User: The target is a Rap1a immunity protein domain-containing protein from Sphingopyxis, possibly just one domain of it. The binder is a nanobody, numbered sequentially rather than by an antibody scheme.

Target: MSVAAFLARAASVERLGPLALATPQGHRLKSEVIAAGKRYKARIDAQRKAGRKTTSCPPETGTLTPDQWLAHLRSYPAAARRSVSINTAFDALMKKRYPCPA

Starting design: ELQLVESGGGLVQAGGSLTVSCAASGRTSDIVAIGWSRQAPGKERELVAGIIGKDRKVYADTVKGRFTISRDNAKNTLYLQMNSLKPEDTAMYYCAAALTWNLFVDPLYWGQGTQVTVSG

Where is the site?

Model: It is mostly helical, taking in target residues from Arg15 to Ile34, a stretch from Gly62 to Trp69 that begins as a loop, and Phe90. All structures and binding effects here are computed; none come from measurements.

User: The first step is Asn102 to Asp in the binder's CDR3. The asparagine touches target Thr63 and hydrogen-bonds to the Gly62 backbone. Does this impair binding?

Model: No, predicted binding is left intact. Aspartate keeps the Thr63 contact and bonds to the target's Leu64 backbone instead, while binder Val105 gains a backbone hydrogen bond to target Lys30. The starting design remains the best so far.

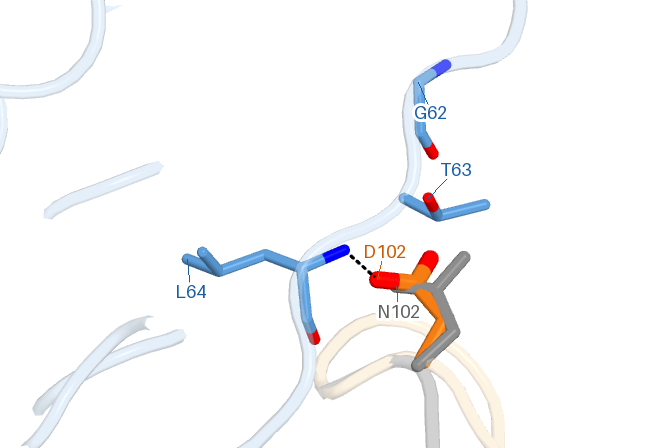
Asn102 to Asp, with the old side chain gray, the new one orange, and target Gly62, Thr63 and Leu64 blue. Each close-up shows one of several predicted models, with close polar atoms joined by dashes; the discussion ignores those that don't recur across predictions.

User: Ile52 in CDR2 rests against target Leu16. How would you classify the effect of Ile52 to Val?

Model: Predicted binding is about unchanged, and the substitution is not kept. Valine only grazes target residues Arg15 through Leu19, so a slightly smaller hydrophobic group apparently suffices.

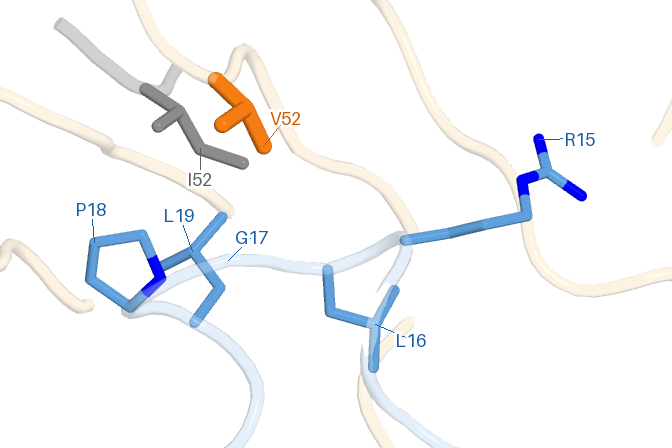
Ile52 to Val beside target Arg15 through Leu19.

User: Arg56 in CDR2 hydrogen-bonds to the backbone of target Arg15. What is the net effect of Arg56 to Asp?

Model: Essentially none is predicted, so arginine stays. Aspartate finds no lasting contact, suggesting that the bond is dispensable. Elsewhere, binder Asn102 loses its bond to target Gly62, and binder Val105 gains a backbone bond to target Lys30.

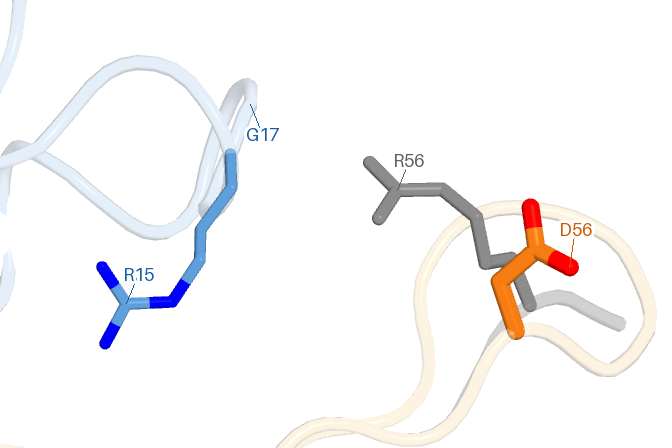
Arg56 to Asp near target Arg15 and Gly17.

User: Phe104 in CDR3 lies against target Leu64 and Phe90. Briefly, how does Phe104 to Val change binding?

Model: It erodes predicted binding and is dropped. The variant cannot be placed reliably, but valine is plausibly too short to reach those hydrophobic partners.

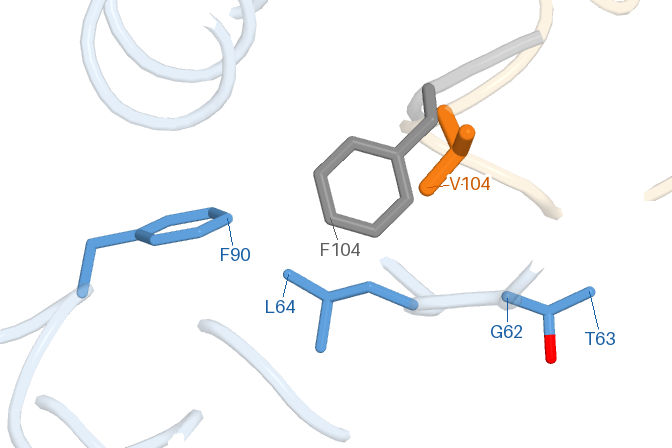
Phe104 to Val with target Gly62, Thr63, Leu64 and Phe90.

User: Suppose Ile52 to Asn and, in CDR3, Leu108 to Tyr are the only differences. The isoleucine touches target Leu16, and the leucine touches target Leu21 and Ala22. Would binding remain the same?

Model: No, it is predicted to fall sharply, with no dependable binding geometry, and neither is kept. Both put polar groups against nonpolar target residues, a likely cost, but their effects cannot be separated.

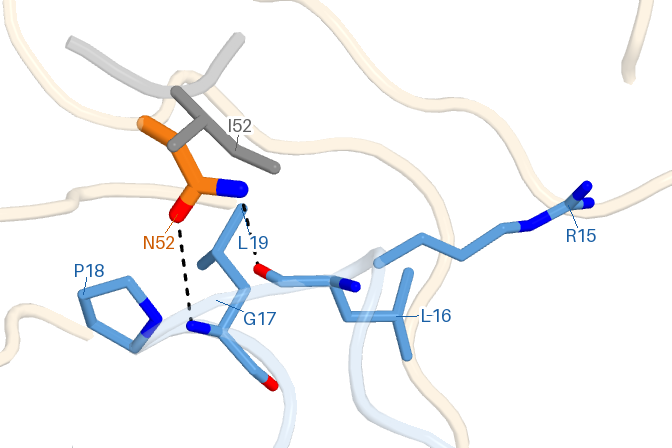
Ile52 to Asn beside target Arg15 through Leu19.

User: Does pairing Asn102 to Asp with Phe104 to Leu reduce the binder's hold? The asparagine contacts target Gly62 and Thr63, and the phenylalanine target Leu64 and Phe90.

Model: No, the modelled hold is about the same, and the pair is not adopted. Aspartate touches Thr63 and bonds to the Leu64 backbone. Leucine still reaches Leu64 and Phe90, so a ring seems optional in this setting. Binder Val32 and Ala98 lose contact with target Pro18.

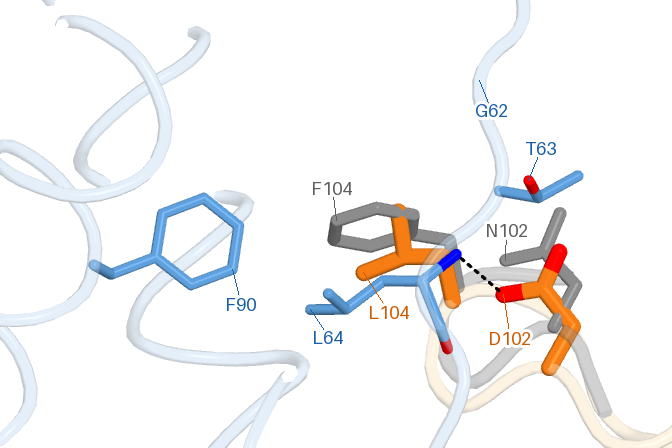
Asn102 to Asp and Phe104 to Leu with target Gly62 through Leu64 and Phe90.

User: Gly35 in CDR1 just brushes target Leu19. Does Gly35 to Arg impair binding?

Model: Yes, predicted binding is severely impaired, so glycine stays. No reliable complex emerges; a long, charged side chain probably has no room there.

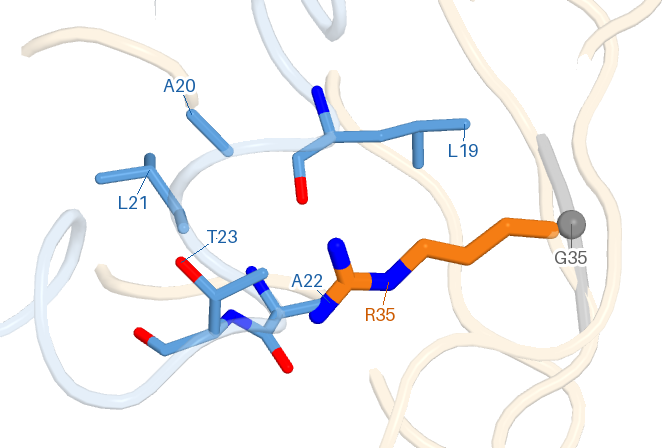
Gly35 to Arg, laid onto the earlier design's pose, with target Leu19 through Thr23.

User: Gly50 in CDR2 also grazes target Leu19. With Gly50 to Leu, is binding increased, decreased or unchanged?

Model: Greatly decreased in the prediction, and the substitution is discarded. The binder's placement becomes uncertain. Although leucine suits a hydrophobic neighbour chemically, it may occupy space that Leu19 needs.

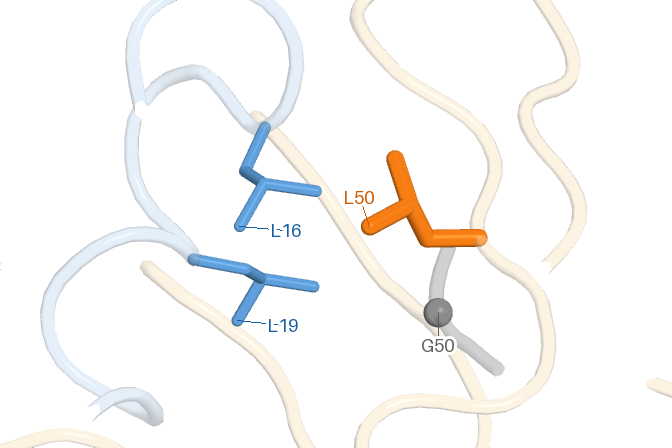
Gly50 to Leu near target Leu16 and Leu19.

User: Back at the binder isoleucine touching target Leu16, what is the net effect of Ile52 to Thr?

Model: A net loss in predicted binding, with no trustworthy structure, so isoleucine stays. Threonine resembles the tolerated valine in shape but has a hydroxyl in place of a methyl, which points to polarity as the problem.

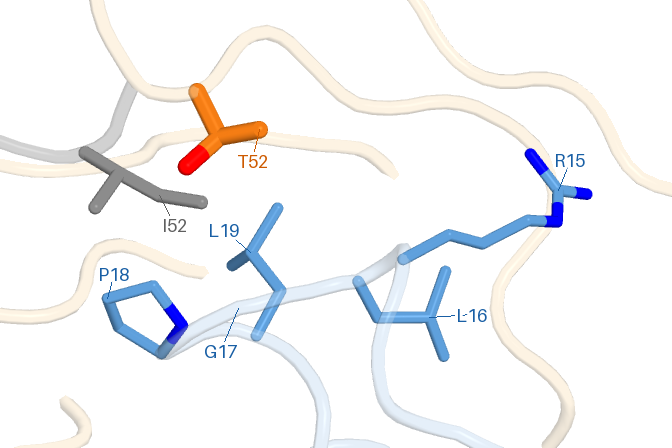
Ile52 to Thr beside target Arg15 through Leu19.

User: Asp106 in CDR3 hydrogen-bonds through its backbone to target Lys30. How does Asp106 to Asn change binding?

Model: It leaves predicted binding much as it is and is not kept. Asparagine only skims Lys30, and binder Asn102 loses its bond to target Gly62. Neither those bonds nor the negative charge appears essential.

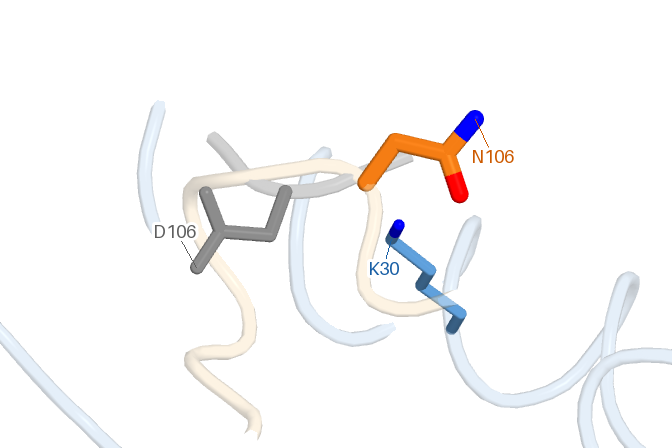
Asp106 to Asn beside target Lys30.

User: If Gly50 to Met, at the binder glycine grazing target Leu19, were the only difference from the best design so far, would binding remain the same?

Model: No, it is predicted to decrease greatly, so glycine stays. The complex has no dependable arrangement. Flexible methionine fares as poorly as branched leucine, which supports the idea that space is tight here.

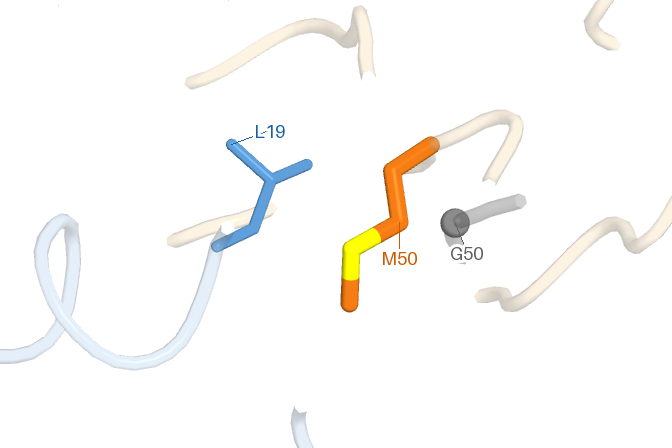
Gly50 to Met beside target Leu19.

User: Do Ile52 to Tyr and Phe104 to Val together reduce the binder's hold? The first position meets target Leu16, the second target Leu64 and Phe90.

Model: Yes, the modelled hold is reduced, and both are dropped. The new contacts are uncertain. The valine substitution is unfavorable by itself, so this step says little about tyrosine.

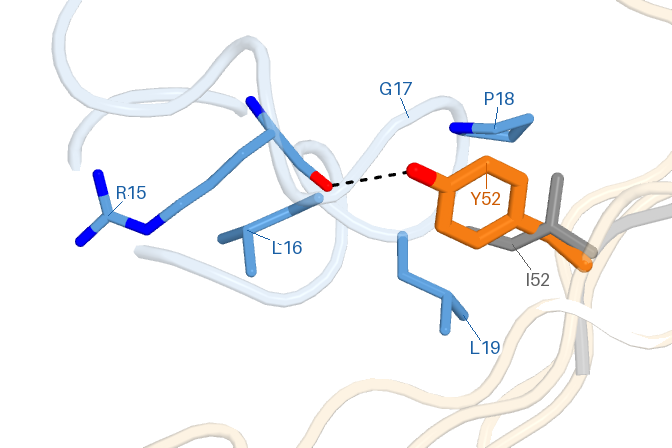
Ile52 to Tyr beside target Arg15 through Leu19.

User: Binder Asp106 has its backbone bond to target Lys30, and binder Leu108 rests on target Leu21 and Ala22. Does combining Asp106 to Tyr with Leu108 to Ser impair binding?

Model: Yes, predicted binding is heavily impaired, and neither is kept. The variant cannot be positioned with confidence. Small, polar serine may give up hydrophobic contact, or tyrosine may crowd its neighbours; this step cannot tell which matters.

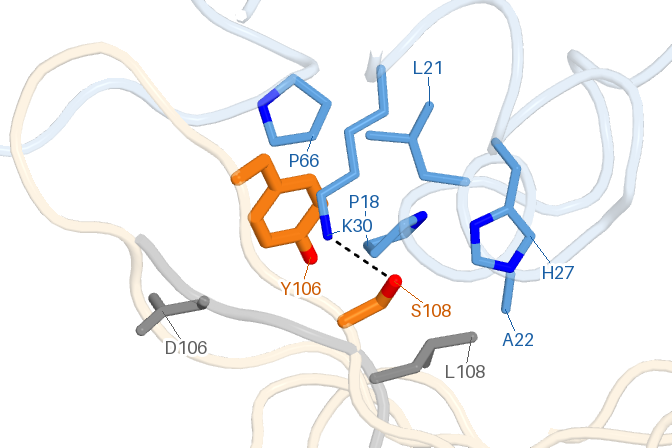
Asp106 to Tyr and Leu108 to Ser with target residues including Leu21, Ala22 and Lys30.

User: Trp101 in CDR3 lies against target Pro18 and Pro66. How would you classify the effect of Trp101 to Val?

Model: Predicted binding is roughly unchanged, and tryptophan stays. Valine makes only a glancing contact with target Leu64. The contacts do not explain why losing so large a ring costs so little.

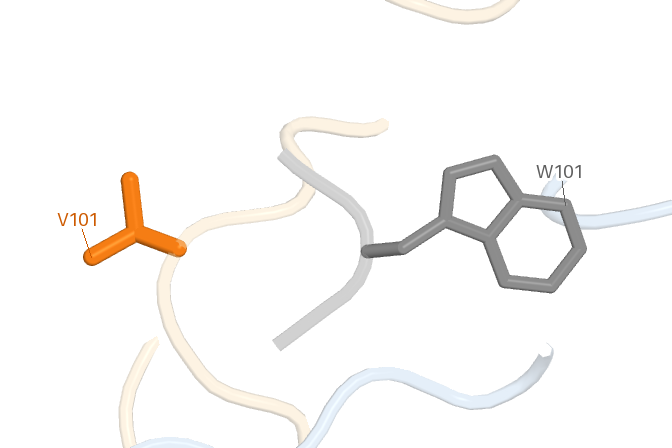
Trp101 to Val, with the old binder laid onto the new pose.

User: Val105 in CDR3 has no consistent contact with the target. What is the net effect of Val105 to Gly?

Model: A net gain in predicted binding, making this the best design so far. Glycine merely brushes target Lys30, but the neighbouring binder Phe104 now reaches target Ile34. Glycine allows backbone shapes that valine resists, so it may let the loop settle closer to the target.

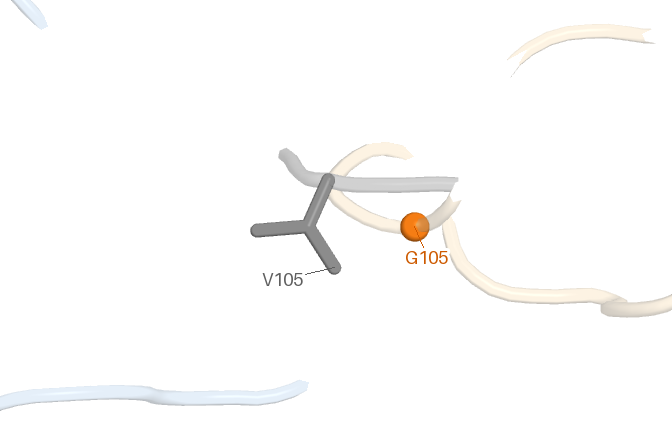
Val105 to Gly in the binder.

User: With Gly105 carried forward, binder Asn102 touches target Thr63 and bonds to the Leu64 backbone. Binder Leu103 contacts target Leu64, Thr65, Pro66 and Trp69, and shares a backbone-to-backbone hydrogen bond with Leu64. How do Asn102 to Asp and Leu103 to Phe together change binding?

Model: They boost predicted binding, and both join the best design so far. Each keeps its predecessor's contacts, while phenylalanine adds target Lys30 and Val33, and binder Trp101 gains contact with target Asp67. The larger ring plausibly bridges the two stretches of the site better. Aspartate alone is neutral in the starting design, but phenylalanine is not tried alone, so the credit belongs to the pair.

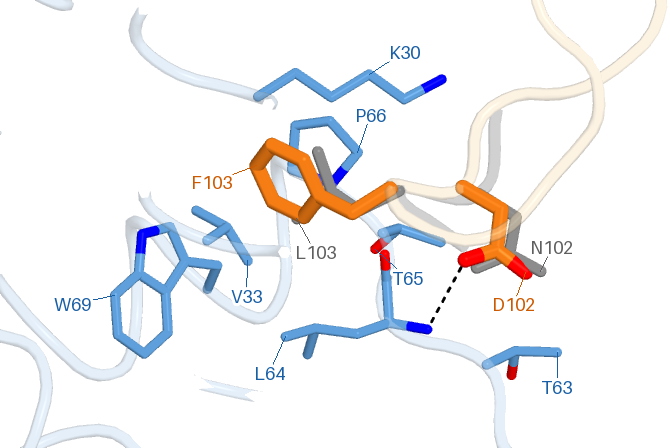
Asn102 to Asp and Leu103 to Phe with target Lys30, Val33, Thr63 through Pro66, and Trp69.

User: In that design, binder Asp102 meets target Thr63 and the Leu64 backbone, and binder Phe104 sits against target Ile34, Leu64 and Phe90. With Asp102 to Asn and Phe104 to Leu as the only differences, would binding remain the same?

Model: No, it is predicted to decrease, so neither is adopted. Asparagine keeps the same contacts, but leucine reaches only Leu64, and binder Trp101 loses both its packing and a hydrogen bond with target Asp67. Leucine is tolerated alongside Asp102 in the starting design, so the altered loop may depend more on the ring, though losing aspartate could also contribute.

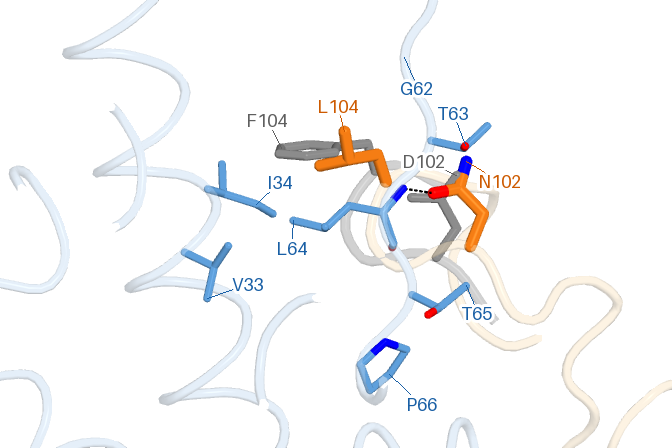
Asp102 to Asn and Phe104 to Leu with target Val33, Ile34 and Gly62 through Pro66.

User: Val32 in CDR1 touches target Pro18. Does Val32 to Ile reduce how well the binder holds on?

Model: No, the modelled hold becomes firmer, and the substitution is kept. Isoleucine has the same partner, Pro18, so no new contact explains the gain. Its extra carbon may simply fit the proline ring more snugly.

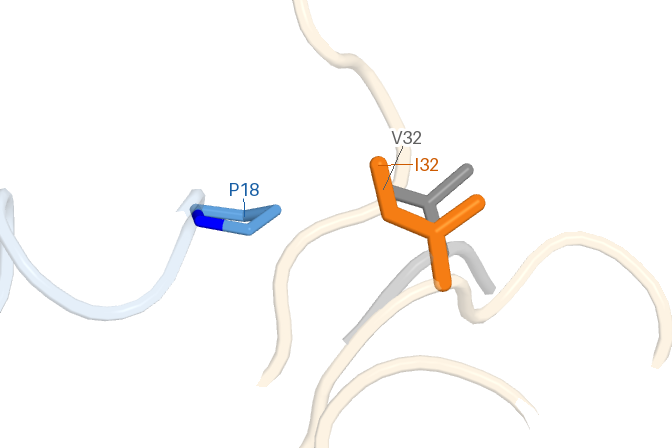
Val32 to Ile beside target Pro18.

User: Which design is best overall?

Model: The one combining Val32 to Ile, Asn102 to Asp, Leu103 to Phe and Val105 to Gly. It is predicted to bind far better than the starting design, with a confidently modelled interface.

Final design: ELQLVESGGGLVQAGGSLTVSCAASGRTSDIIAIGWSRQAPGKERELVAGIIGKDRKVYADTVKGRFTISRDNAKNTLYLQMNSLKPEDTAMYYCAAALTWDFFGDPLYWGQGTQVTVSG

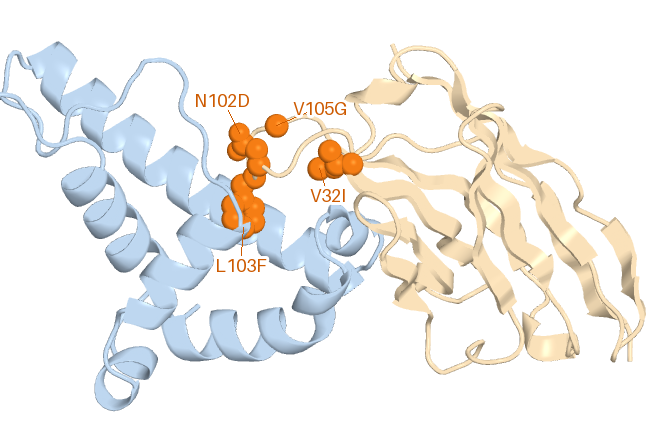
The final complex, with the target pale blue, the binder pale orange, and the side chains that differ from the start as orange spheres.

User: What does this target want from a binder?

Model: The predictions favor a largely hydrophobic interface led by CDR3. Aromatic rings suit binder positions 103 and 104: the first spans from target Lys30 and Val33 to Leu64 through Pro66 and Trp69, and the second meets target Ile34, Leu64 and Phe90. They do best with aspartate at 102, bonded to the target's Leu64 backbone, and glycine at 105.

Around target Leu16 through Ala22, the predictions favor nonpolar binder side chains: isoleucine at 32, isoleucine or valine at 52, and probably leucine at 108, though that position is changed only in pairs. Binder positions 56, 101 and 106 each tolerate the single substitution tried there.

They disfavor bulky replacements for binder Gly35 and Gly50 beside target Leu19, a polar side chain at binder position 52, and one as short as valine at 104.